# Editing an antibody Fv against an AbrB/MazE/SpoVT domain

An isoleucine on a strand of the target lay at the heart of the site, contacted by both antibody chains and flanked by charged side chains. The target was an AbrB/MazE/SpoVT family DNA-binding domain-containing protein from Halobacteria. No experiment supports the structures or binding outcomes described here; all were computed.

Target: MSEDAGVVTISKNGSVTIPAEVREVLSVKDQEALLRLPHVEVAERSDGGSSDRVESAGIVKMSEEGVVVIPVEVRTLLGIKGEKTYIRLKNISVGKKLSGGDGSE

Starting Fv: VH: EVQLVESGGVLVKPGGSLKLSCAASGFTFEDYSMSWVRQTPEKRLEWVATILYIDDLQYYTDDVKGRFTVSRDNARNNLFLQMSHLRSEDTGIYYCSREGFNFALEFWGRGTTLTVSS VL: DIQMTQSPTSLSVSVGETVTITCRISENAKNELAWYQQKEGKSPQLLVYAASKLEDGVPSRFSGSGSGTQYSLKINSLQSEDFGNYYCQHYNYDSSTFGGGTKVEIK

This is the structural model for those sequences.
Amino acid sequence: MSEDAGVVTISKNGSVTIPAEVREVLSVKDQEALLRLPHVEVAERSDGGSSDRVESAGIVKMSEEGVVVIPVEVRTLLGIKGEKTYIRLKNISVGKKLSGGDGSE
Amino acid sequence: EVQLVESGGVLVKPGGSLKLSCAASGFTFEDYSMSWVRQTPEKRLEWVATILYIDDLQYYTDDVKGRFTVSRDNARNNLFLQMSHLRSEDTGIYYCSREGFNFALEFWGRGTTLTVSS
Amino acid sequence: DIQMTQSPTSLSVSVGETVTITCRISENAKNELAWYQQKEGKSPQLLVYAASKLEDGVPSRFSGSGSGTQYSLKINSLQSEDFGNYYCQHYNYDSSTFGGGTKVEIK
């Protein structure tokens, strides 16, 4: 199961929050997880303008709050290292749900 | 420059144990997932094991589960493959490799040869 | 169980010819596919990742294409240094499968 997150903000240090509605559809709300991010695209502006700069971030760890960090080498390939800017995430899927946050016995 | 140097391959009898090492340099070792891939005498490439940069999570091809353990020492830039219950089918050249963030194997060592034979 | 069929198993070709190697996969690989070159006596080297992206330093005569269950590596105007073995790989964070290989040798 995969989901598009549309255009999101990436911080100068590579932090991105996966939208809550995407986390809900993927059943990882309030859940630490490994996510596959096969499509990270530079968005020239917040309205989702297209770019030819696309890379995979592979597998990343998402916190219970929905935060991932795009690896520095991926940001370097995309030419956005050290920048607060906009990216588009497509085809996000869950690799593995981690313990934490589910409250099970 | 990225360098990966495997060592420890020798002749071992079936049922034996062996630990392979891979010394890494030229990059921030702990930031990368690392893999072991073997090449059979027939020149087939077979993925053996991966250890992720995330929490050192480990994955294995089914054939080696329960017999092989991949591990790393990030302080010393070393990757390891502990092998037990070796079979003749484990014979081959063992490469360590650095994974890219696209999971492709960007850099490969020169390999170390394991022979499992009576 | 992912099965991969790489063809042809071998090619005998001359410098200057164009070569195409095909990898078929039993399920949709979602472009998570790489190509490697291995020259005699050397370790493999990455040529292409993400089905079609050329690794830095790889000559532009190499190109990857395909989608779904079928992918190809093309070598335009083959050079003498291009002889060797070629492998496709389907990859994920938790698993990987290689094709059987293609030997490209001088005619």

Residues are numbered sequentially along each chain, not by an antibody convention. In each round, a script edited the baseline, the best design so far.

## Round 1

The edits were heavy-chain L57E/L105T and light-chain Y93F. In CDR-L3, Y93 lay against target R36, I59 and G95 and hydrogen-bonded to the G95 backbone. Heavy-chain L57 (CDR-H2) grazed target L34 and K96, while heavy-chain L105 (CDR-H3) had no steady contact.

Scoring these edits suggested poorer binding, and they were dropped. No reliable pose emerged. Phenylalanine lacks tyrosine's hydrogen-bonding hydroxyl, a possible cause, although the other edits may have contributed.

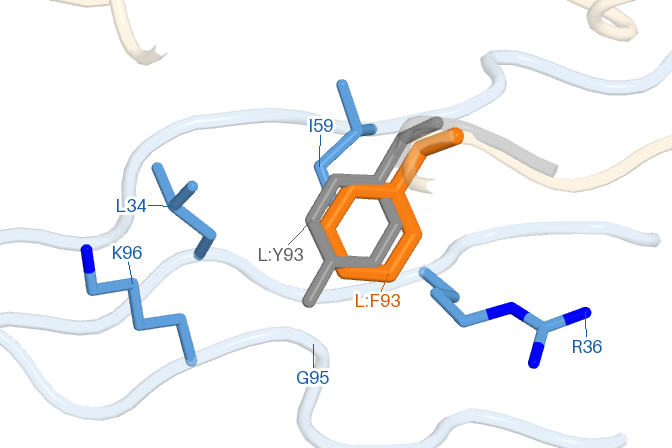
Light-chain Y93F is shown near target R36, I59 and G95, with the old side chain gray, the new one orange and target residues blue. In every panel, a dashed line is a polar contact in that particular model; the description keeps to bonds found in a majority of the models.

## Round 2

Heavy-chain G100S/F101H altered CDR-H3. G100 had no lasting contact. F101 rested against target P71, E73 and V74 and shared a backbone hydrogen bond with target G58.

As modeled, the pair appeared to enhance binding, and it entered the baseline. H101 kept the backbone bond and added hydrogen bonds to target E55 and E73, while S100 brushed E73. A polar ring probably suited this acidic patch, though neither edit was tested alone.

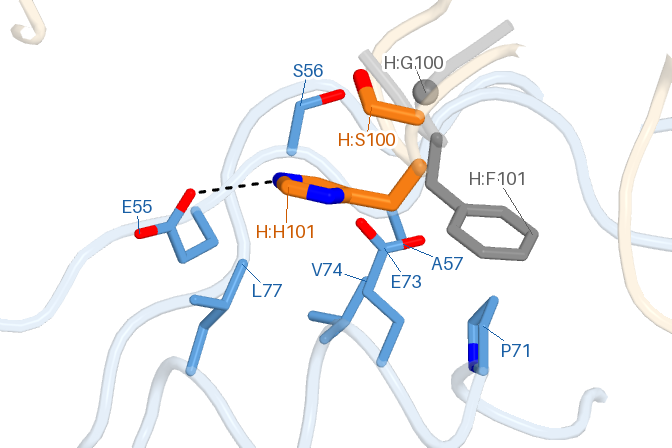
Heavy-chain G100S/F101H is shown with target E55, P71, E73 and V74.

## Round 3

Heavy-chain Y53V/H101R/F103K replaced the new histidine beside target E55 and E73, along with two other rings. Y53 (CDR-H2) hydrogen-bonded to the backbone of target I59, and F103 (CDR-H3) covered target G58 and I59.

So edited, the Fv was predicted to bind far less strongly, and the baseline stood. Its placement was uncertain, but valine could not have supplied the tyrosine's side-chain interactions.

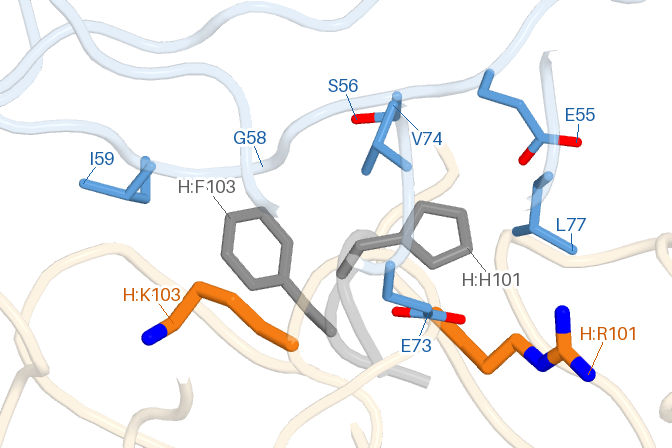
Heavy-chain H101R/F103K is shown with target E55, G58, I59 and E73.

## Round 4

The change was heavy-chain I54T/N102Y. I54 (CDR-H2) nestled among target L34, I59, V60 and K61, while N102 (CDR-H3) skimmed target S56.

The predicted effect was a much looser hold, and the edits were discarded. No dependable pose was found. Smaller, polar threonine may have fitted the largely hydrophobic patch poorly, or tyrosine may have crowded the interface.

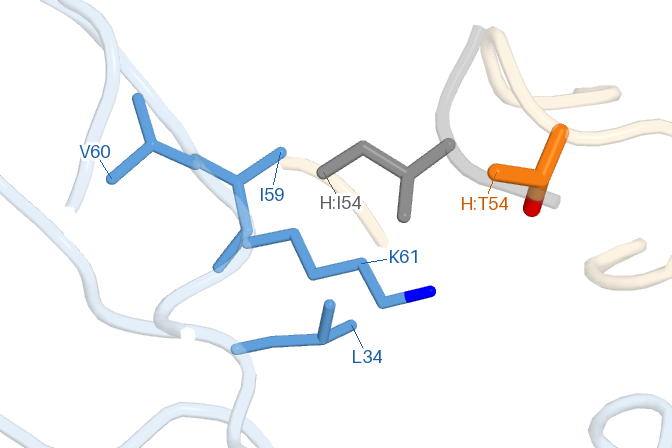
Heavy-chain I54T is overlaid on the earlier pose beside target L34, I59, V60 and K61.

## Round 5

Heavy-chain L57N/Y59R changed two CDR-H2 residues that lightly touched target L34 and K96.

With these edits introduced, the computed verdict was severe impairment, and neither was kept. The complex could not be modeled confidently. Both edits reduced hydrophobic surface near target L34, and arginine might have repelled target K96.

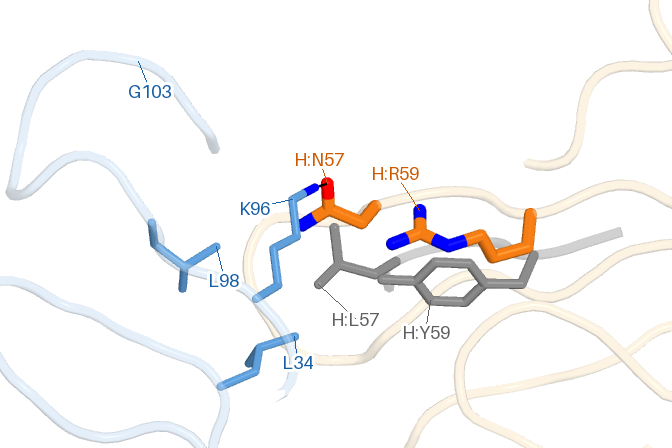
Heavy-chain L57N/Y59R is shown with target L34, K96 and L98.

## Round 6

Heavy-chain Y53L accompanied light-chain N92T. Y53 hydrogen-bonded to the target I59 backbone, and N92 (CDR-L3) to target R36.

Scoring the pair suggested far poorer binding, so the baseline remained. Losing both hydrogen bonds was a plausible cause, but there was no trustworthy structure to confirm it.

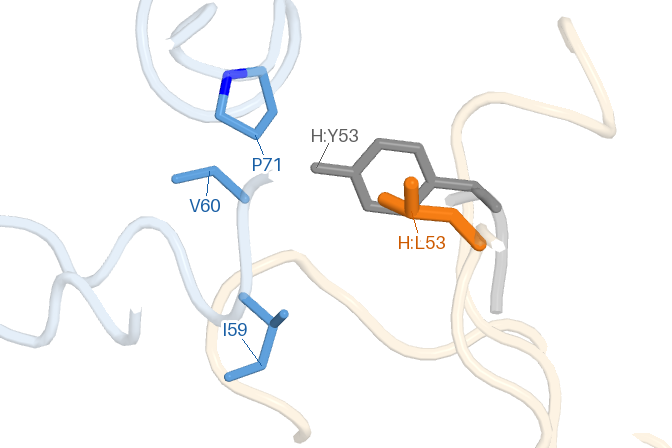
Heavy-chain Y53L is shown with target I59, V60 and P71.

## Round 7

Heavy-chain Y32L/Y53R and light-chain Y49A replaced three tyrosines. Y53 bonded to the target I59 backbone, Y32 (CDR-H1) grazed target E73, and framework Y49 grazed target E55.

The modeled combination appeared to impair binding greatly and was set aside. No clear pose resulted. All three variants lacking heavy-chain Y53 had fared badly, hinting that it mattered, although each carried other edits.

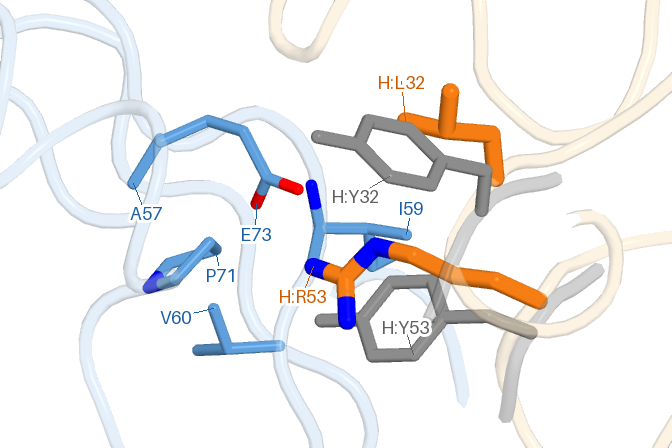
Heavy-chain Y32L/Y53R is shown with target I59, P71 and E73.

## Round 8

Heavy-chain R98K came with light-chain Y49E/Y93Q. R98 (CDR-H3) had no steady contact, Y49 brushed target E55, and Y93 met target I59 and G95.

This Fv was expected to bind much less strongly and was not retained. Its contacts were unresolved. Glutamate may have repelled target E55, and glutamine lacked the ring that had lain over target I59.

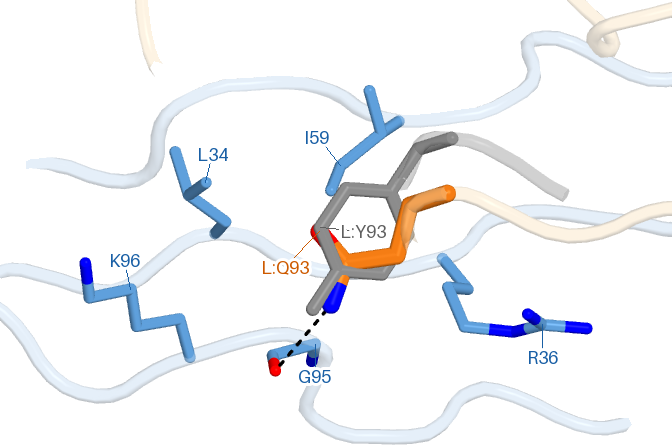
Light-chain Y93Q is shown with target R36, I59 and G95.

## Round 9

The edits were heavy-chain H101S and light-chain Y93S. H101 hydrogen-bonded to target E55, G58 and E73, while Y93 covered target I59 and bonded to the target G95 backbone.

The computed hold became far looser, and the baseline stayed. No convincing pose appeared. Serine can form hydrogen bonds, but it was probably too short to replace these rings.

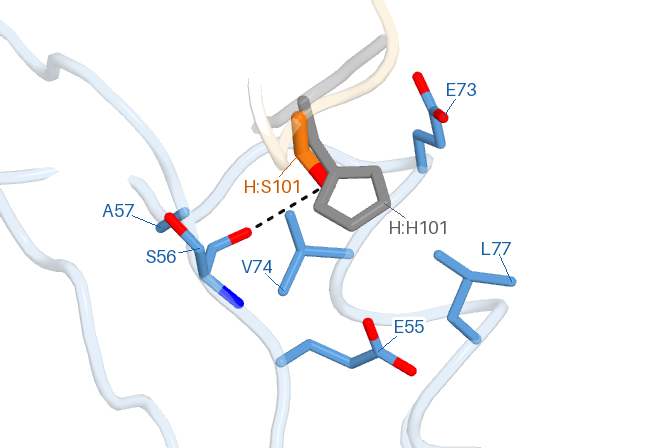
Heavy-chain H101S is shown with target E55, E73 and V74.

## Round 10

Heavy-chain H101R/F103M joined light-chain N92W. H101 engaged target E55 and E73, F103 covered target G58 and I59, and N92 bonded to target R36.

The predicted verdict was impairment, and the edits were dropped. R101 kept the backbone bond to target G58 and formed a salt bridge with target E73. M103 only grazed target R36, against which W92 lay without a hydrogen bond. Elsewhere, heavy-chain Y32 gained a bond to target E73, but light-chain K53 lost its salt bridge to target E55. The gains apparently failed to offset the losses.

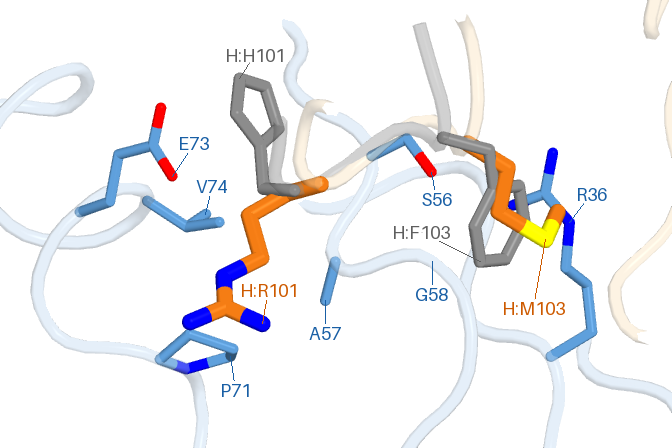
Heavy-chain H101R/F103M is shown with target R36, G58, P71 and E73.

## Round 11

Heavy-chain D55Y/L57F altered CDR-H2. D55 formed a salt bridge with target K61, and L57 just reached target L34 and K96.

Scoring these edits suggested better binding, and both joined the baseline. Y55 hydrogen-bonded to target E32 and pressed against target E32, K61 and L98. F57 settled against target L34, K96 and L98. Together, the rings probably buried enough leucine surface and lysine hydrocarbon to outweigh the lost salt bridge.

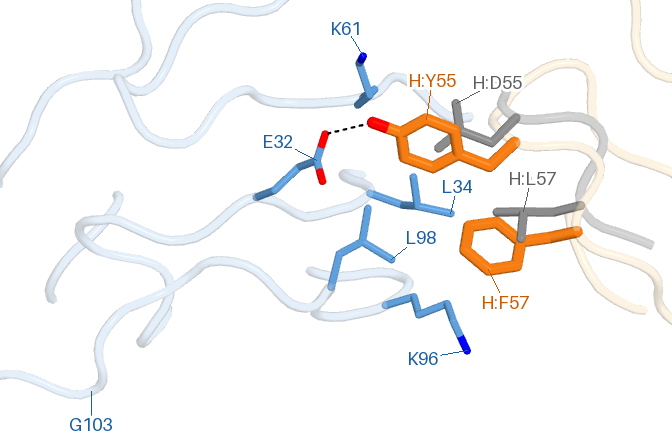
Heavy-chain D55Y/L57F is shown with target E32, L34, K61, K96 and L98.

## Round 12

Heavy-chain N102I came with light-chain K53E/Y93E. N102 skimmed target S56. K53 (CDR-L2) bonded to the target V54 backbone and lay against target E55, while Y93 contacted target R36, I59 and G95.

In the model, this set appeared to impair binding severely, and it was discarded. The pose was indeterminate. One new glutamate may have repelled target E55, while the other would have put charge beside hydrophobic target I59.

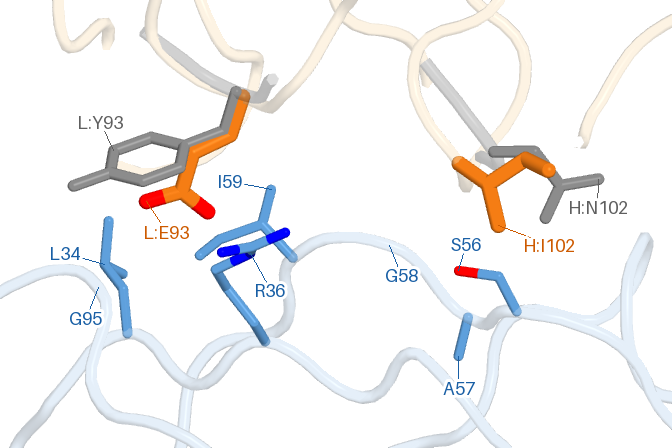
Light-chain Y93E and heavy-chain N102I are overlaid on the earlier pose near target R36, S56, I59 and G95.

## Round 13

The edits were heavy-chain Y32W/F103G/E106A. Y32 brushed target E73, F103 covered target G58 and I59, and E106 (CDR-H3) held a negative charge close to target E73.

With these edits the Fv was predicted to bind more strongly, and it became the baseline. W32 rested against target E73, whereas heavy-chain G103 and A106 made no steady contact. New hydrogen bonds linked heavy-chain S100 to target E73 and light-chain Y49 to target E55. Relieved repulsion and fuller packing may both have helped. The phenylalanine was dispensable in this combination.

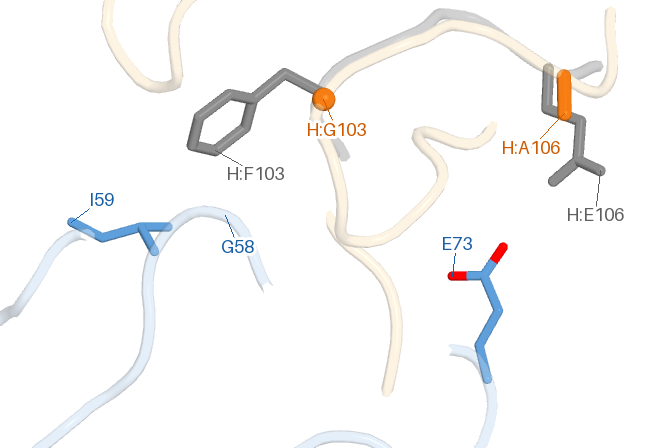
Heavy-chain F103G/E106A is shown with target G58, I59 and E73.

## Round 14

The change was heavy-chain W32S/L52R with light-chain Y93L. W32 lay against target E73, while L52 (CDR-H2) and Y93 both contacted target I59.

The expected effect was a much looser hold, so the baseline was unchanged. No pose was secure. Losing two rings and bringing a charge toward target I59 could each have contributed.

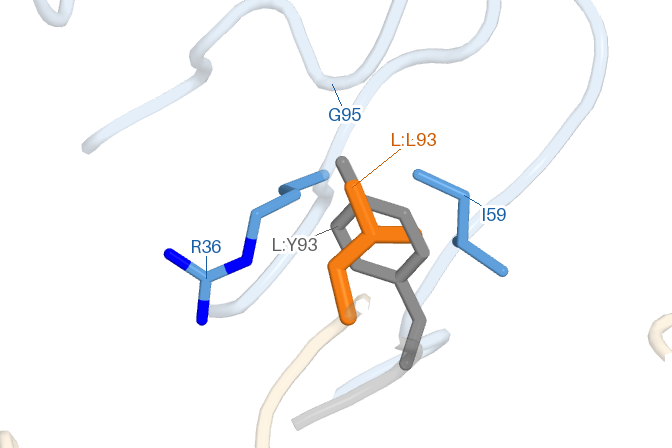
Light-chain Y93L is overlaid on the earlier pose beside target R36, I59 and G95.

## Round 15

Light-chain Y49W/Y93F exchanged two tyrosines for other aromatics. Y49 hydrogen-bonded to target E55, and Y93 to the target G95 backbone.

The computed verdict was severe impairment, and the pair was dropped. The Fv could not be placed reliably. Since both positions stayed aromatic, the missing hydroxyls were a likely cause, though tryptophan's bulk might also have interfered.

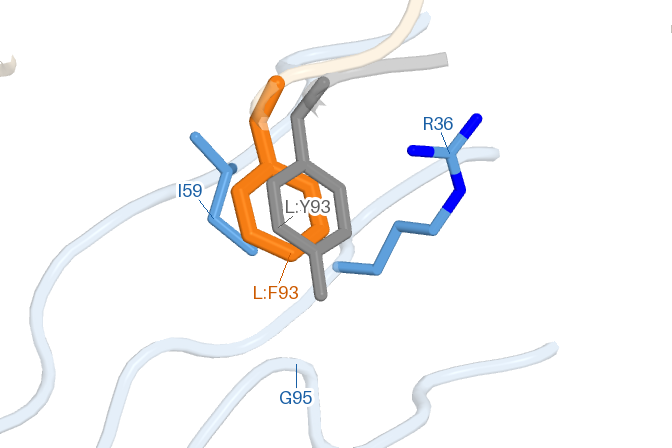
Light-chain Y93F is shown with target R36, I59 and G95.

## Round 16

Heavy-chain L52E accompanied light-chain Y49G. L52 leaned on target I59, and Y49 bonded to target E55.

Scoring them suggested far poorer binding, and neither was kept. New contacts could not be assigned. A carboxylate presumably suited the target isoleucine poorly, and glycine had no side chain to reach target E55.

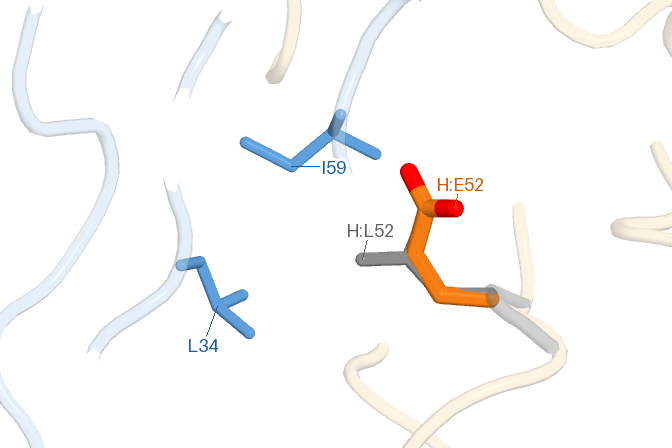
Heavy-chain L52E is overlaid on the earlier pose beside target L34 and I59.

## Round 17

Heavy-chain I54Y/Y59V changed CDR-H2. I54 sat among target L34, I59, V60 and K61, while Y59 grazed target K96.

As modeled, the pair appeared to weaken binding greatly, leaving the baseline in place. No credible pose emerged. Together with round 4, this suggested a niche sized for isoleucine, though both rounds included a second edit.

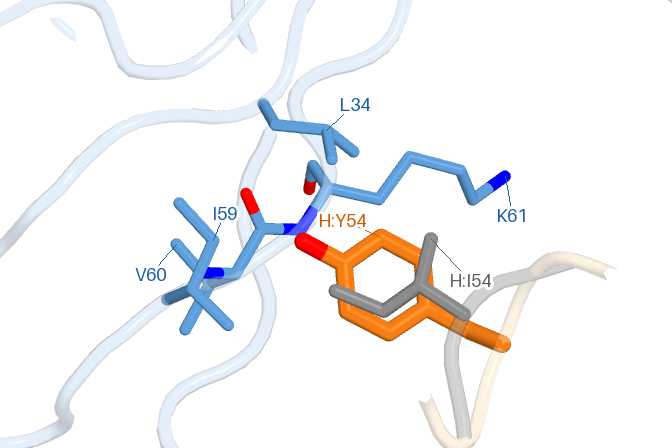
Heavy-chain I54Y is overlaid on the earlier pose beside target L34, I59, V60 and K61.

## Round 18

The edits were heavy-chain Y55V/H101F. Y55 contacted target E32, K61 and L98, and H101 hydrogen-bonded to target G58 and E73.

This Fv was predicted to bind far less strongly and was discarded. V55 made no steady contact. F101 kept the backbone bond to target G58 and lay against target A57, P71, E73 and V74, but formed no hydrogen bond to E73. Heavy-chain S100 and light-chain Y49 also lost their bonds, and acidic heavy-chain D31 approached target E73. Losses around both edits probably contributed.

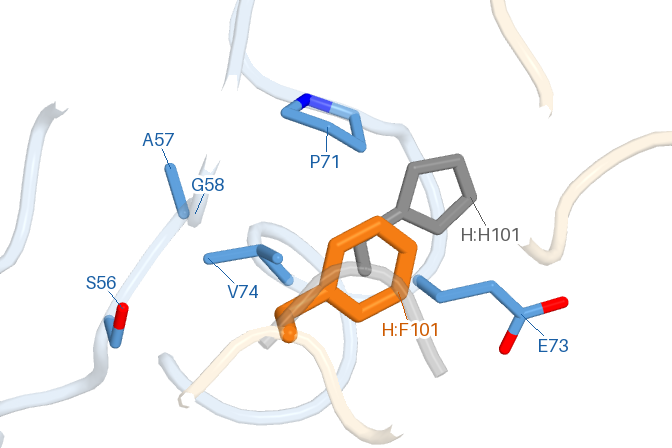
Heavy-chain H101F is shown with target A57, G58, P71, E73 and V74.

## What the predictions favored

The best design came from round 13 and was predicted to bind far better than the start, with a confidently modeled interface. It carried heavy-chain Y32W/D55Y/L57F/G100S/F101H/F103G/E106A and an unchanged light chain.

Final Fv: VH: EVQLVESGGVLVKPGGSLKLSCAASGFTFEDWSMSWVRQTPEKRLEWVATILYIYDFQYYTDDVKGRFTVSRDNARNNLFLQMSHLRSEDTGIYYCSRESHNGALAFWGRGTTLTVSS VL: DIQMTQSPTSLSVSVGETVTITCRISENAKNELAWYQQKEGKSPQLLVYAASKLEDGVPSRFSGSGSGTQYSLKINSLQSEDFGNYYCQHYNYDSSTFGGGTKVEIK

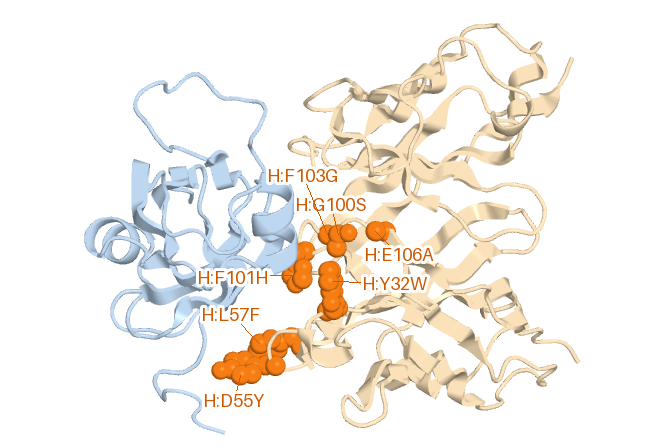
The final complex is shown with the target pale blue, the binder pale orange and side chains differing from the start as orange spheres.

Because edits always came in groups, the preferences at single positions remain inferences. Around target I59, the predictions favored aliphatic heavy-chain L52 and I54, with heavy-chain Y53 and light-chain Y93 hydrogen-bonding to the target backbone. Over target L34, K61, K96 and L98, they favored the broad rings of heavy-chain Y55 and F57.

Target E73 was best served by hydrogen-bonding heavy-chain S100 and H101, packing from heavy-chain W32, and a neutral residue at heavy-chain position 106. Light-chain Y49 and K53 complemented target E55, and light-chain E32 paired with target R36.

The predictions disfavored acids near target E55 and E73, charges against target I59, and replacement of the hydrogen-bonding tyrosines, even by other aromatics.